# Mutating an antibody Fv against a DinB-like protein

The target is a DinB-like domain-containing protein from Chloroflexota.

Target sequence: MPTRDENLATVRRIRNDLTGLLEGMDYCLDWRDGENWCAREVLYHLVDTPEGGIGSVIAGVLDGTRDEITILPDANNMTPERMAADIDEVLAGPLTILQTAEDAIAAASDADFADKTAMAHLPHRDIHETRTAQAFIDGLERHWGEHLNQLRTIRETLGV

Starting Fv, numbered sequentially along each chain: VH: QVQLVQSGAEVKKPGASVKVSCKASGYTFTSYDMQWVRQAPGQGLEWMGEILIKEGIKEYTENFKDRVTMTRDTSTSTVYMELSSLRSEDTAVYYCAREDVLLLFPFFLDVWGQGTLVTVSS VL: DIQMTQSPSSLSASVGDRVTITCGASENVKGFLNWYQQKPGKAPKLLIYGADNLYDGVPSRFSGSGSGTDFTLTISSLQPEDFATYYCQNAFNMPETFGQGTKVEIK

The two are predicted to dock like this:
């Protein structure tokens, strides 16, 4: 079972990777390889999945204020404001989500990661399963890791 | 009902390319991803890569990244895998498999195509 | 890359036997491990996802356990239709590698 300090290290590593991958990308947010998502779409997908962001889910499970979450796929709602946002604005959402998760993990005991739970609903698959706070942190690591790899591929293709 | 139907068997010479199709039906194509897995005769399963159907992002293993291309056509609900510079050791059954998108939870391959035998011989 | 090592590579068993197959990961994959069954000439079939979740339609004699690096598939009472090859798969990160397989044969 990961300790509080191990979970903090995970979130901090994700933040460092994200900021590093977006360095120098301010003019490339909308570049896309054919039908693939651009960096802007990837980043707003992280903000929208799950609704309200994963940081508030982790925080609510750890502090006991949240005992249910519904997770829907495929969000990255592109409003005119989001399409016009500069790189600092585009990064603000993901960075706030990571800070929320970090603050919640910092306030928790090692036992909380296994002992705090919520019911996760995936209605498109009719899945309703209890998950620990640790499972949501592990899910953050896996899901954001996948999308950080997408950003890495975009960056490599552009030669940035 | 949910079904992946692959193109038929192929015989190729070394150095050629092969393009295998995988047509999906019975579900919302853009709500799931797709993986490709091959199996040489008498051998185990080898993961080749995946394509994220909605996002269009492709990820390949190191062994295949220089020779494989995965694409999708959302208008026909079809995924393609093209392998170039074929060698005799590429003789295998190639499977497409639907990856269930659970986002924050474990992924799994719940529906598989019937497989496409590709034989590479001189 | 995460290496997935199954043990044993093969086994012989009789109908009614309890069969246990292990899968070891070279790195922590959390609970993100899947099990598949494959019969000769057929595509694999999903049995267990996320280490211990039984996929719909899979008989209850199949179960999975483990987390981190050590995982187990158990068949509580082997049936004639269970003679097959079983594979584990890393589902935590890319590449989502498979174990080398465990062949279960009739004794």
């Amino acid at each position: 079972m990961p300790t509080r300090d191990e979970n903090l290290a995970t979130v901090r590593r994700i933040r460092n990777d994200l900021t590093g991958l977006l360095e120098g990308m301010d003019y490339c947010l909308d570049w896309r390889d054919g039908e693939n998502w651009c960096a802007r779409e990837v980043l707003y997908h992280l903000v929208d999945t799950p609704e309200g962001g994963i940081g508030s889910v982790i925080a609510g499970v750890l502090d006991g204020t949240r005992d249910e979450i519904t997770i829907l796929p495929d969000a990255n709602n592109m409003t005119p404001e989001r399409m016009a946002a500069d790189i600092d604005e585009v990064l603000a959402g993901p960075l706030t989500i990571l800070q929320t998760a970090e603050d919640a993990i910092a306030a928790a005991s090692d036992a909380d990661f296994a002992d705090k739970t919520a019911m996760a609903h995936l209605p498109h698959r009719d899945i309703h399963e209890t998950r620990t706070a640790q499972a949501f942190i592990d899910g953050l690591e896996r899901h954001w890791g996948e999308h950080l790899n997408q950003l890495r591929t975009i960056r490599e293709t552009l030669g940035v | 009902q949910v079904q992946l139907v692959q193109s038929g068997a192929e015989v190729k010479k070394p150095g050629a390319s092969v393009k295998v199709s995988c047509k999906a039906s019975g579900y919302t194509f853009t709500s799931y991803d797709m993986q490709w897995v091959r199996q040489a005769p008498g051998q185990g399963l080898e993961w080749m890569g995946e394509i994220l159907i909605k996002e269009g992002i492709k990820e390949y293993t190191e062994n295949f990244k220089d020779r494989v291309t995965m694409t999708r056509d959302t208008s026909t609900s079809t995924v393609y895998m093209e392998l170039s510079s074929l060698r005799s050791e590429d003789t295998a059954v190639y499977y497409c498999a639907r990856e269930d998108v659970l986002l924050l939870f474990p992924f799994f391959l719940d529906v598989w195509g019937q497989g496409t035998l590709v034989t590479v011989s001189s | 890359d995460i290496q997935m090592t199954q043990s044993p590579s093969s086994l012989s068993a009789s109908v009614g036997d309890r069969v246990t197959i292990t899968c070891g990961a070279s790195e922590n994959v959390k609970g993100f491990l899947n099990w598949y069954q494959q019969k000769p000439g057929k595509a694999p079939k999903l049995l267990i996802y996320g280490a211990d979740n039984l996929y719909d339609g899979v008989p209850s004699r199949f179960s999975g356990s483990g987390s981190g690096t050590d995982f187990t598939l158990t068949i509580s009472s082997l049936q004639p239709e269970d003679f097959a090859t079983y594979y584990c798969q890393n589902a935590f990160n890319m590449p989502e590698t498979f174990g080398q397989g465990t062949k279960v044969e009739i004794k």

All structures and binding effects here are model predictions, not experimental findings.

## 1. Heavy-chain E55Y, light-chain Y49A and F92H

With these mutations, the binder is expected to bind far less tightly. In the baseline (the best design so far), heavy-chain Glu55 lies against the target's Trp37 and His147. Light-chain Tyr49 hydrogen-bonds to target Glu129, and light-chain Phe92 rests on target Glu141 and Arg142. The variant has no reliable pose, so the damage cannot be traced.

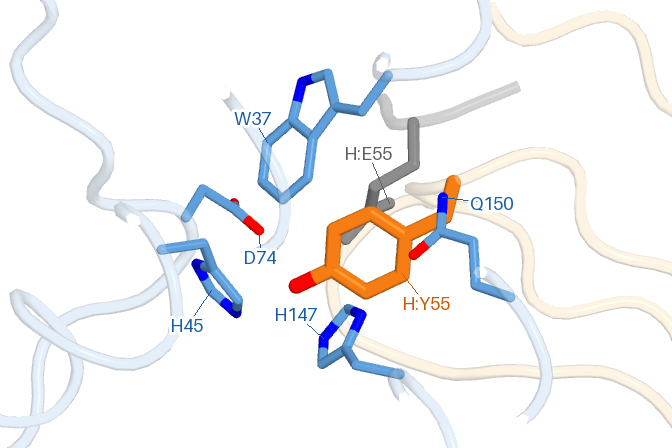
Heavy-chain E55Y near target Trp37 and His147, with the old side chain gray, the new one orange and target residues blue. In every panel, a dashed line is a polar contact in that particular model; the text goes by what most predictions agree on, which may be fewer bonds.

## 2. Heavy-chain L52M, light-chain F32D and F92L

This variant is predicted to show much weaker binding than the baseline. Light-chain Phe32 normally covers target Asp138 and Arg142, while heavy-chain Leu52 only grazes target Glu146. No dependable pose emerges, but an aspartate beside Asp138 could be repelled, and both light-chain mutations remove a ring from Arg142.

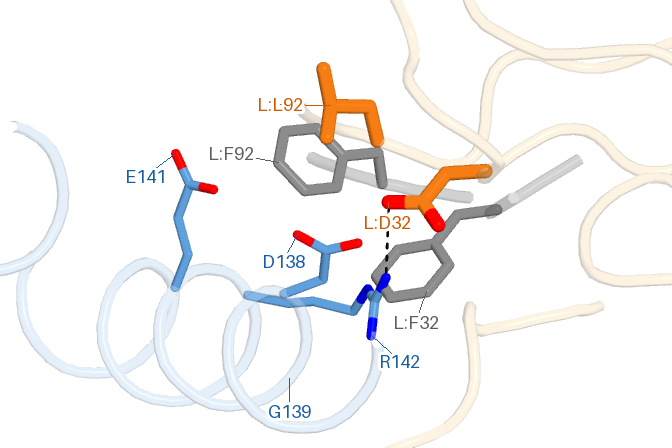
Light-chain F32D and F92L with target Asp138, Glu141 and Arg142.

## 3. Heavy-chain L102F and P106I, light-chain F92L

These changes sharply decrease predicted affinity. In the baseline's CDR-H3, Leu102 meets target Leu122, and Pro106 brushes target Arg131. Replacing a proline may loosen the loop, though the new pose is too uncertain to tell.

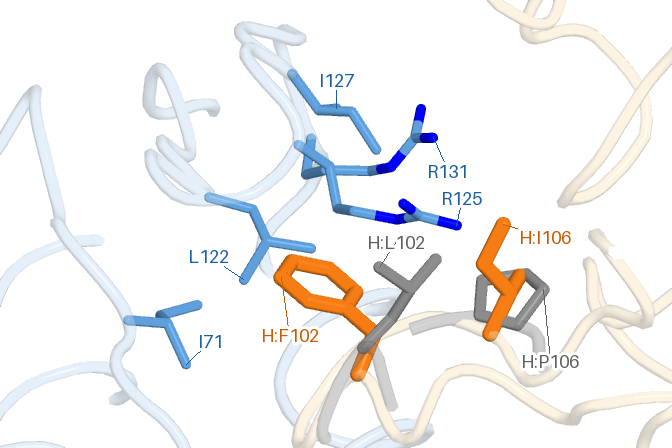
Heavy-chain L102F and P106I near target Leu122 and Arg131.

## 4. Heavy-chain L103Y, light-chain Y49F and F92G

With this trio, predicted affinity falls steeply. Heavy-chain Leu103 originally sits against target Thr49 and Ile71. Y49F removes the hydroxyl available to target Glu129, and F92G removes an entire side chain. Without a trustworthy pose, the effects cannot be separated.

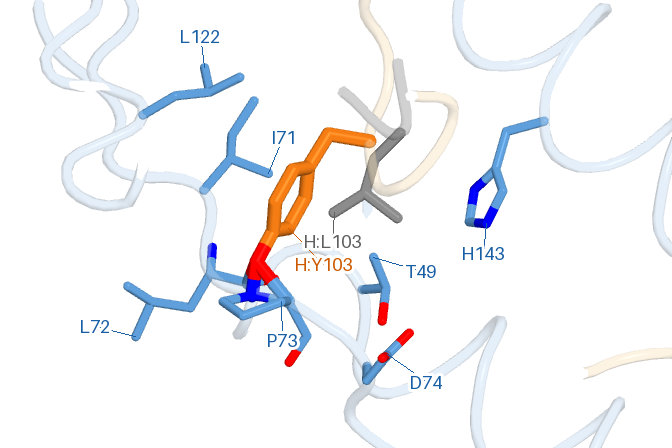
Heavy-chain L103Y among target Thr49, Ile71 and Pro73.

## 5. Heavy-chain L52M, G56D and I57Y

The prediction for these CDR-H2 mutations is essentially no change. Met52 makes fuller contact with target Glu146, and Tyr57 keeps the contact with target Gln150 while hydrogen-bonding to Thr153. Asp56, however, gives up glycine's backbone hydrogen bond to target Asn36 and sits beside the like-charged Glu35. Gains and losses may cancel, and the baseline stays.

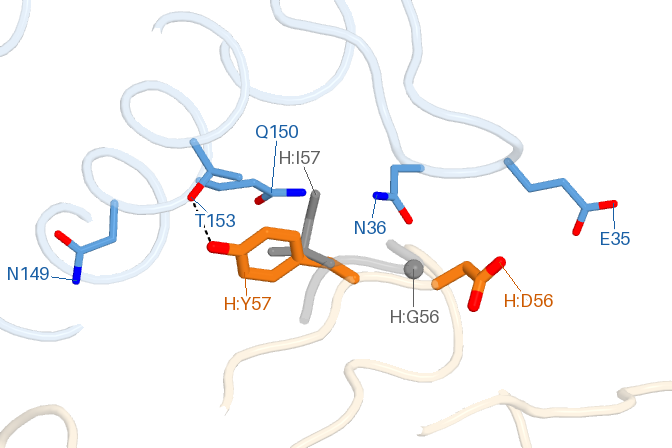
Heavy-chain I57Y and G56D with target Glu35, Asn36, Gln150 and Thr153.

## 6. Heavy-chain K58R

Carrying K58R, the binder is predicted to bind about as before. Lys58 only skims target Asn36, and arginine keeps the charge without finding a steady partner. The mutation is not kept.

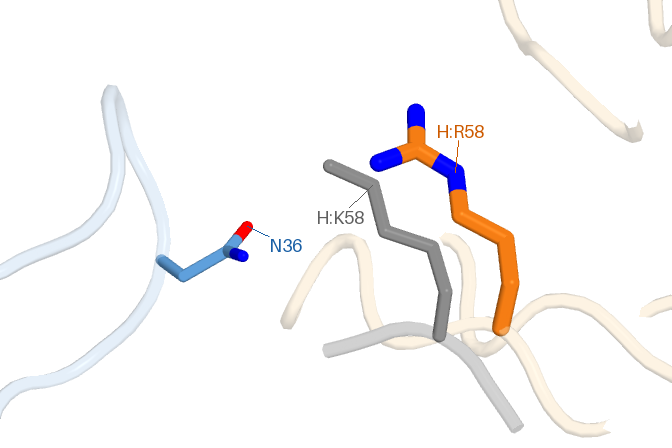
Heavy-chain K58R near target Asn36.

## 7. Heavy-chain I57V and F105Y, light-chain F32V

With these mutations, the binder is expected to bind far less tightly. Heavy-chain Phe105 normally nestles among target Ile71, Ala120, Leu122 and Arg131, a largely greasy site where a hydroxyl may be costly to bury. The valines shrink side chains that touched target Gln150, Asp138 and Arg142. No reliable pose is available to check either idea.

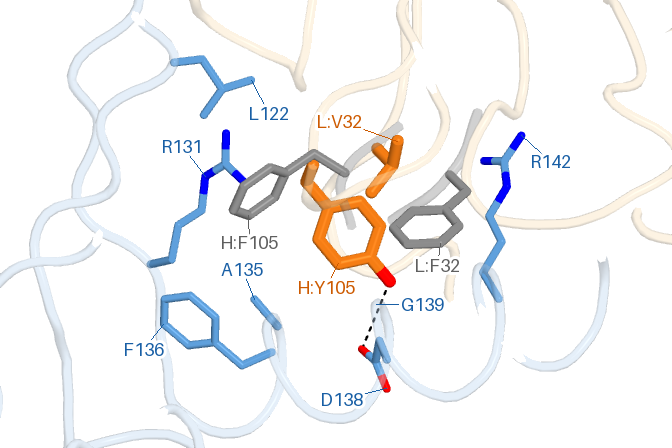
Heavy-chain F105Y and light-chain F32V with target Leu122, Arg131, Asp138 and Arg142.

## 8. Heavy-chain L104A, F107R and D110L

This variant is predicted to bind more weakly than the baseline. Leu104 fills a site lined by target Pro50, Ile54, Gly139 and His143, whereas alanine touches only Phe136. Arg107 gains a salt bridge to target Glu146 but puts a positive charge beside Arg142, where phenylalanine sat. Position 110 has no steady contact either way. Lost packing and repulsion are both plausible causes.

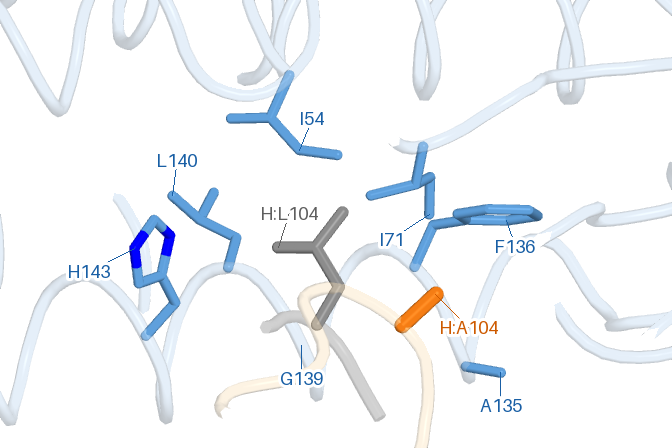
Heavy-chain L104A with target Ile54, Phe136, Gly139 and His143.

## 9. Heavy-chain G56F

The G56F change leaves predicted affinity about the same. The ring leans on target Glu35 and heavy-chain Ile57 reaches Trp37, but backbone hydrogen bonds to Asn36 and Trp37 disappear. This looks like an even trade, and Gly56 stays.

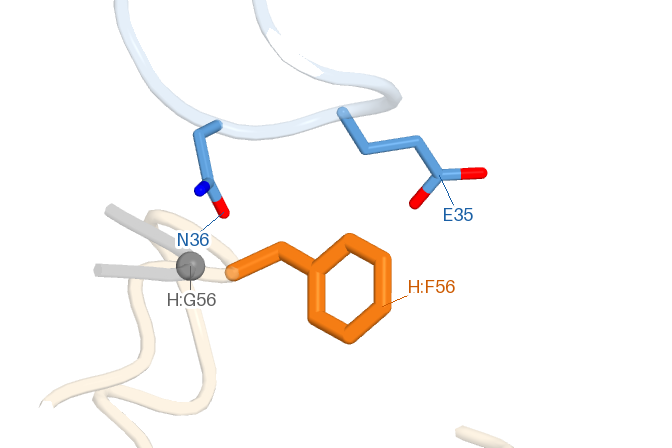
Heavy-chain G56F beside target Glu35 and Asn36.

## 10. Heavy-chain G56D and L104F, light-chain N53F

With this combination, predicted affinity falls. Heavy-chain Phe104 keeps leucine's neighbors and adds target Thr49 and Leu140. Light-chain Phe53 lies on target Glu129 and Arg131, where asparagine made little contact. Meanwhile, heavy-chain Asp56 again faces target Glu35, and the backbone bonds to Asn36 and Trp37 are lost. Extra contact need not mean a better fit.

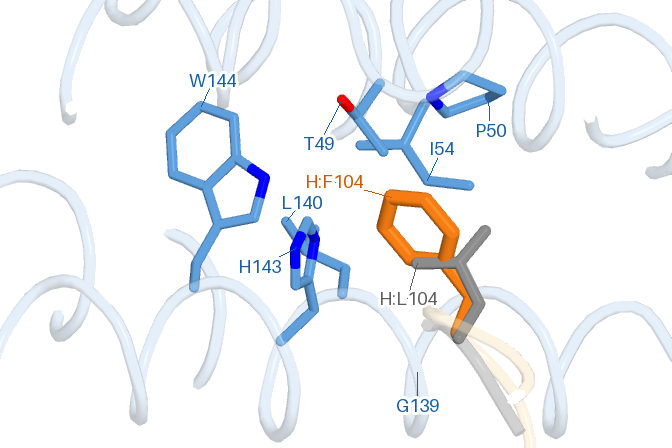
Heavy-chain L104F among target Thr49, Pro50, Ile54, Leu140 and His143.

## 11. Heavy-chain D100N

The prediction for D100N is a gain. Asp100 forms a salt bridge with target Arg125, which the neutral asparagine only brushes. CDR-H2 also loses its backbone bonds to target Asn36 and Trp37, although heavy-chain Ile57 now touches Trp37. The contacts do not explain the improvement; perhaps an amide costs less to shield from water than a charge. This variant becomes the baseline.

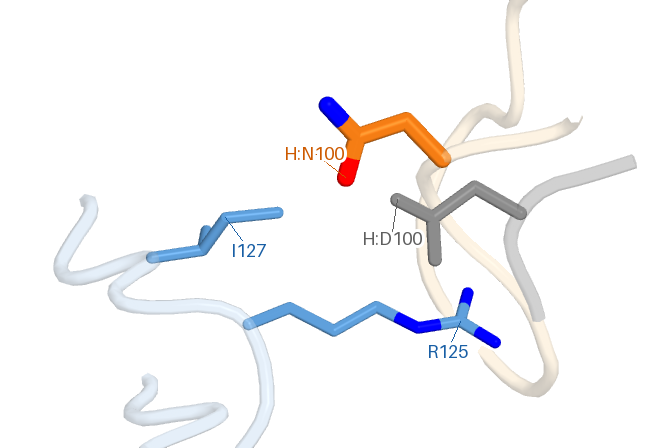
Heavy-chain D100N near target Arg125 and Ile127.

## 12. Heavy-chain L102W and F105Y, light-chain F92T

Carrying these mutations, the binder is predicted to bind much less readily, with no credible pose. Tryptophan adds considerable bulk where heavy-chain Leu102 lightly touches target Leu122 and Arg125. The other mutations again alter the rings facing target Ile71 and Arg142, so any of them could be responsible.

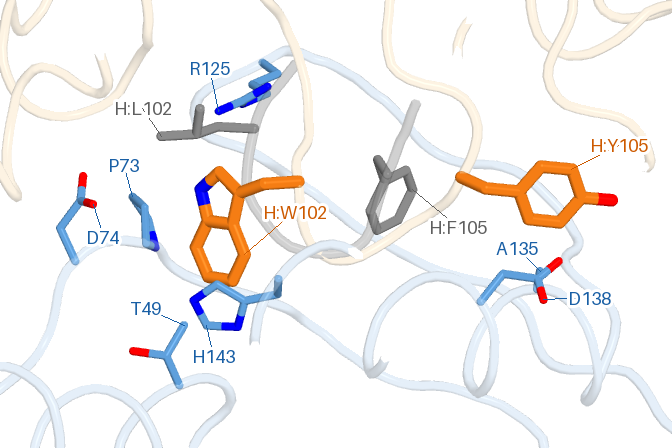
Heavy-chain F105Y and L102W with target Pro73, Arg125 and Asp138.

## 13. Heavy-chain S31Y and E59S, light-chain F32K

With this set, the binder is expected to bind far less tightly. In the baseline, heavy-chain Ser31 bonds to target Arg125 through its backbone, and heavy-chain Glu59 hardly reaches Gln150. Light-chain Lys32 could pair with target Asp138, but it brings like charge toward Arg142 and offers no flat face. The pose is too uncertain to confirm this.

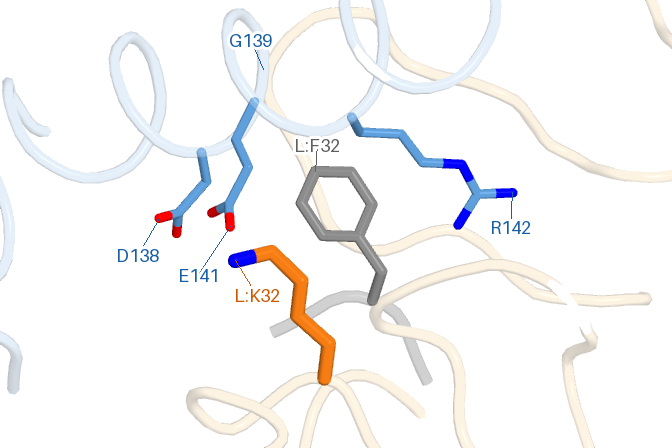
Light-chain F32K near target Asp138, Glu141 and Arg142.

## 14. Heavy-chain I57H and L103F, light-chain N53R

This variant is predicted to bind more strongly than the baseline. Where heavy-chain Leu103 touched just target Thr49, phenylalanine also reaches His45, Ile71, Pro73 and His143, suggesting room for a ring. Tyrosine's poor showing in variant 4 may reflect its hydroxyl or its companion mutations.

Light-chain Arg53 forms a salt bridge with target Glu129 and hydrogen-bonds to the Thr130 backbone, despite nearby Arg131. At heavy-chain position 57, contact moves from target Asn36 and Trp37 to Gln150 and Thr153. The credit cannot be divided, and all three mutations join the baseline.

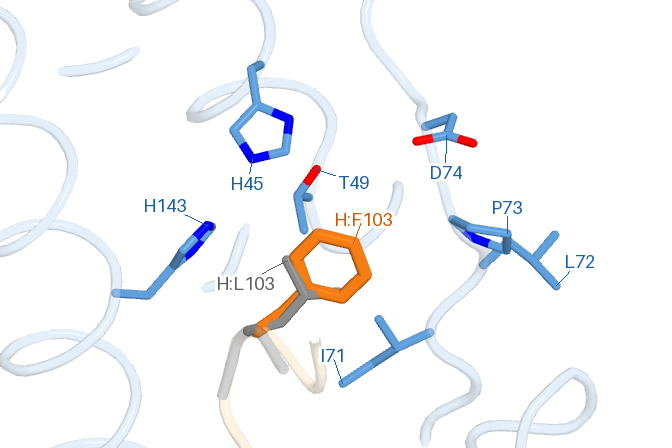
Heavy-chain L103F among target His45, Thr49, Ile71, Pro73 and His143.

## 15. Heavy-chain S31D, E59K and F107Y

Together, these changes increase predicted affinity. Glu59 made only glancing contact, whereas Lys59 forms a salt bridge with target Glu146, a plausible source of the gain. Asp31 keeps the backbone bond to target Arg125, and Tyr107 keeps a ring on Arg142. Heavy-chain Lys58 now pairs with target Glu35, though some contacts with Trp37 are lost. All three mutations are carried forward.

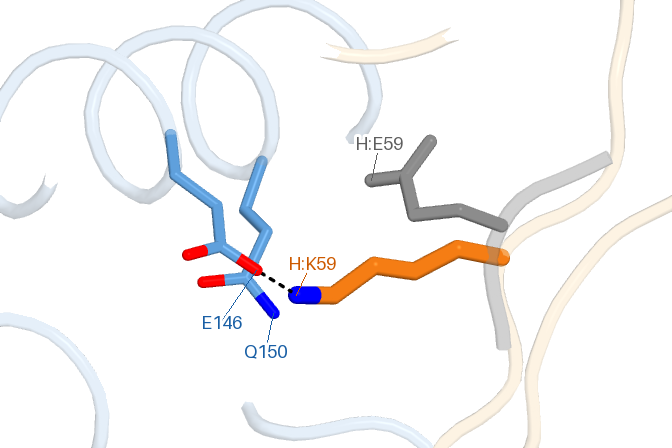
Heavy-chain E59K with target Glu146 and Gln150, the old binder laid onto the new pose.

## 16. Heavy-chain D31L and L104F, light-chain F32M

With these mutations, predicted affinity falls steeply. Heavy-chain Leu31 keeps the bond to target Arg125 and adds Pro73, heavy-chain Phe104 adds target Pro50 and Ile71, and light-chain Met32 still touches target Asp138 and Arg142. CDR-H2 loses its links to target Glu35 and Asn36, but the contacts do not fully explain so large a drop. The baseline stays.

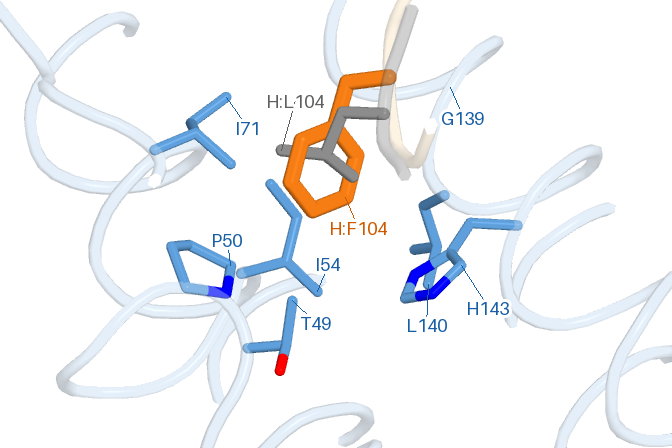
Heavy-chain L104F with target Pro50, Ile54, Ile71 and Gly139.

## What this target wants

The best design is variant 15, predicted to bind far better than the start, with a confidently modelled interface. It carries heavy-chain S31D, I57H, E59K, D100N, L103F and F107Y, plus light-chain N53R.

Final sequence: VH: QVQLVQSGAEVKKPGASVKVSCKASGYTFTDYDMQWVRQAPGQGLEWMGEILIKEGHKKYTENFKDRVTMTRDTSTSTVYMELSSLRSEDTAVYYCARENVLFLFPYFLDVWGQGTLVTVSS VL: DIQMTQSPSSLSASVGDRVTITCGASENVKGFLNWYQQKPGKAPKLLIYGADRLYDGVPSRFSGSGSGTDFTLTISSLQPEDFATYYCQNAFNMPETFGQGTKVEIK

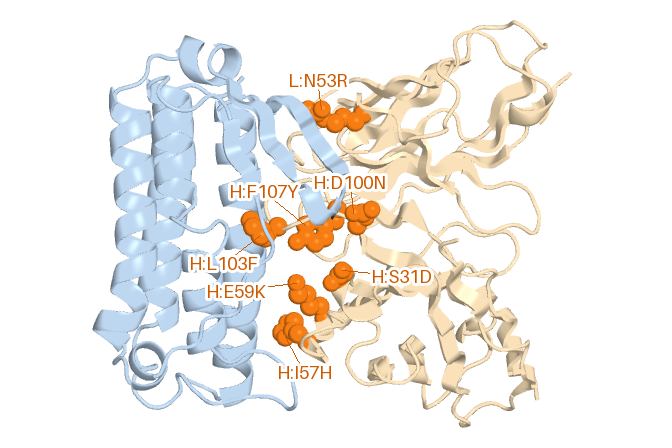
The final complex, with the target pale blue, the binder pale orange and side chains that differ from the start as orange spheres.

The predictions favor a hydrophobic CDR-H3 core: heavy-chain Leu102, Phe103, Leu104 and Phe105 against the surface around target Pro50, Ile54, Ile71 and Leu122. They also favor aromatic rings around target Arg142, supplied by heavy-chain Tyr107 and light-chain Phe32 and Phe92.

Around that core, they favor positive residues facing the target's glutamates: heavy-chain Lys59 at Glu146, heavy-chain Lys58 at Glu35 and light-chain Arg53 at Glu129. Heavy-chain His57 provides hydrogen bonds to target Asn36 and Gln150. Neutral heavy-chain Asn100, which hydrogen-bonds to target Arg125 in the final model, is preferred over aspartate and is the only gain tested alone.

The predictions argue against replacing light-chain Phe32 or Phe92, enlarging heavy-chain Leu102, resizing heavy-chain Leu104 or adding a hydroxyl to heavy-chain Phe105. Every such variant fared worse, though always with other mutations present, so these are the first positions to leave alone.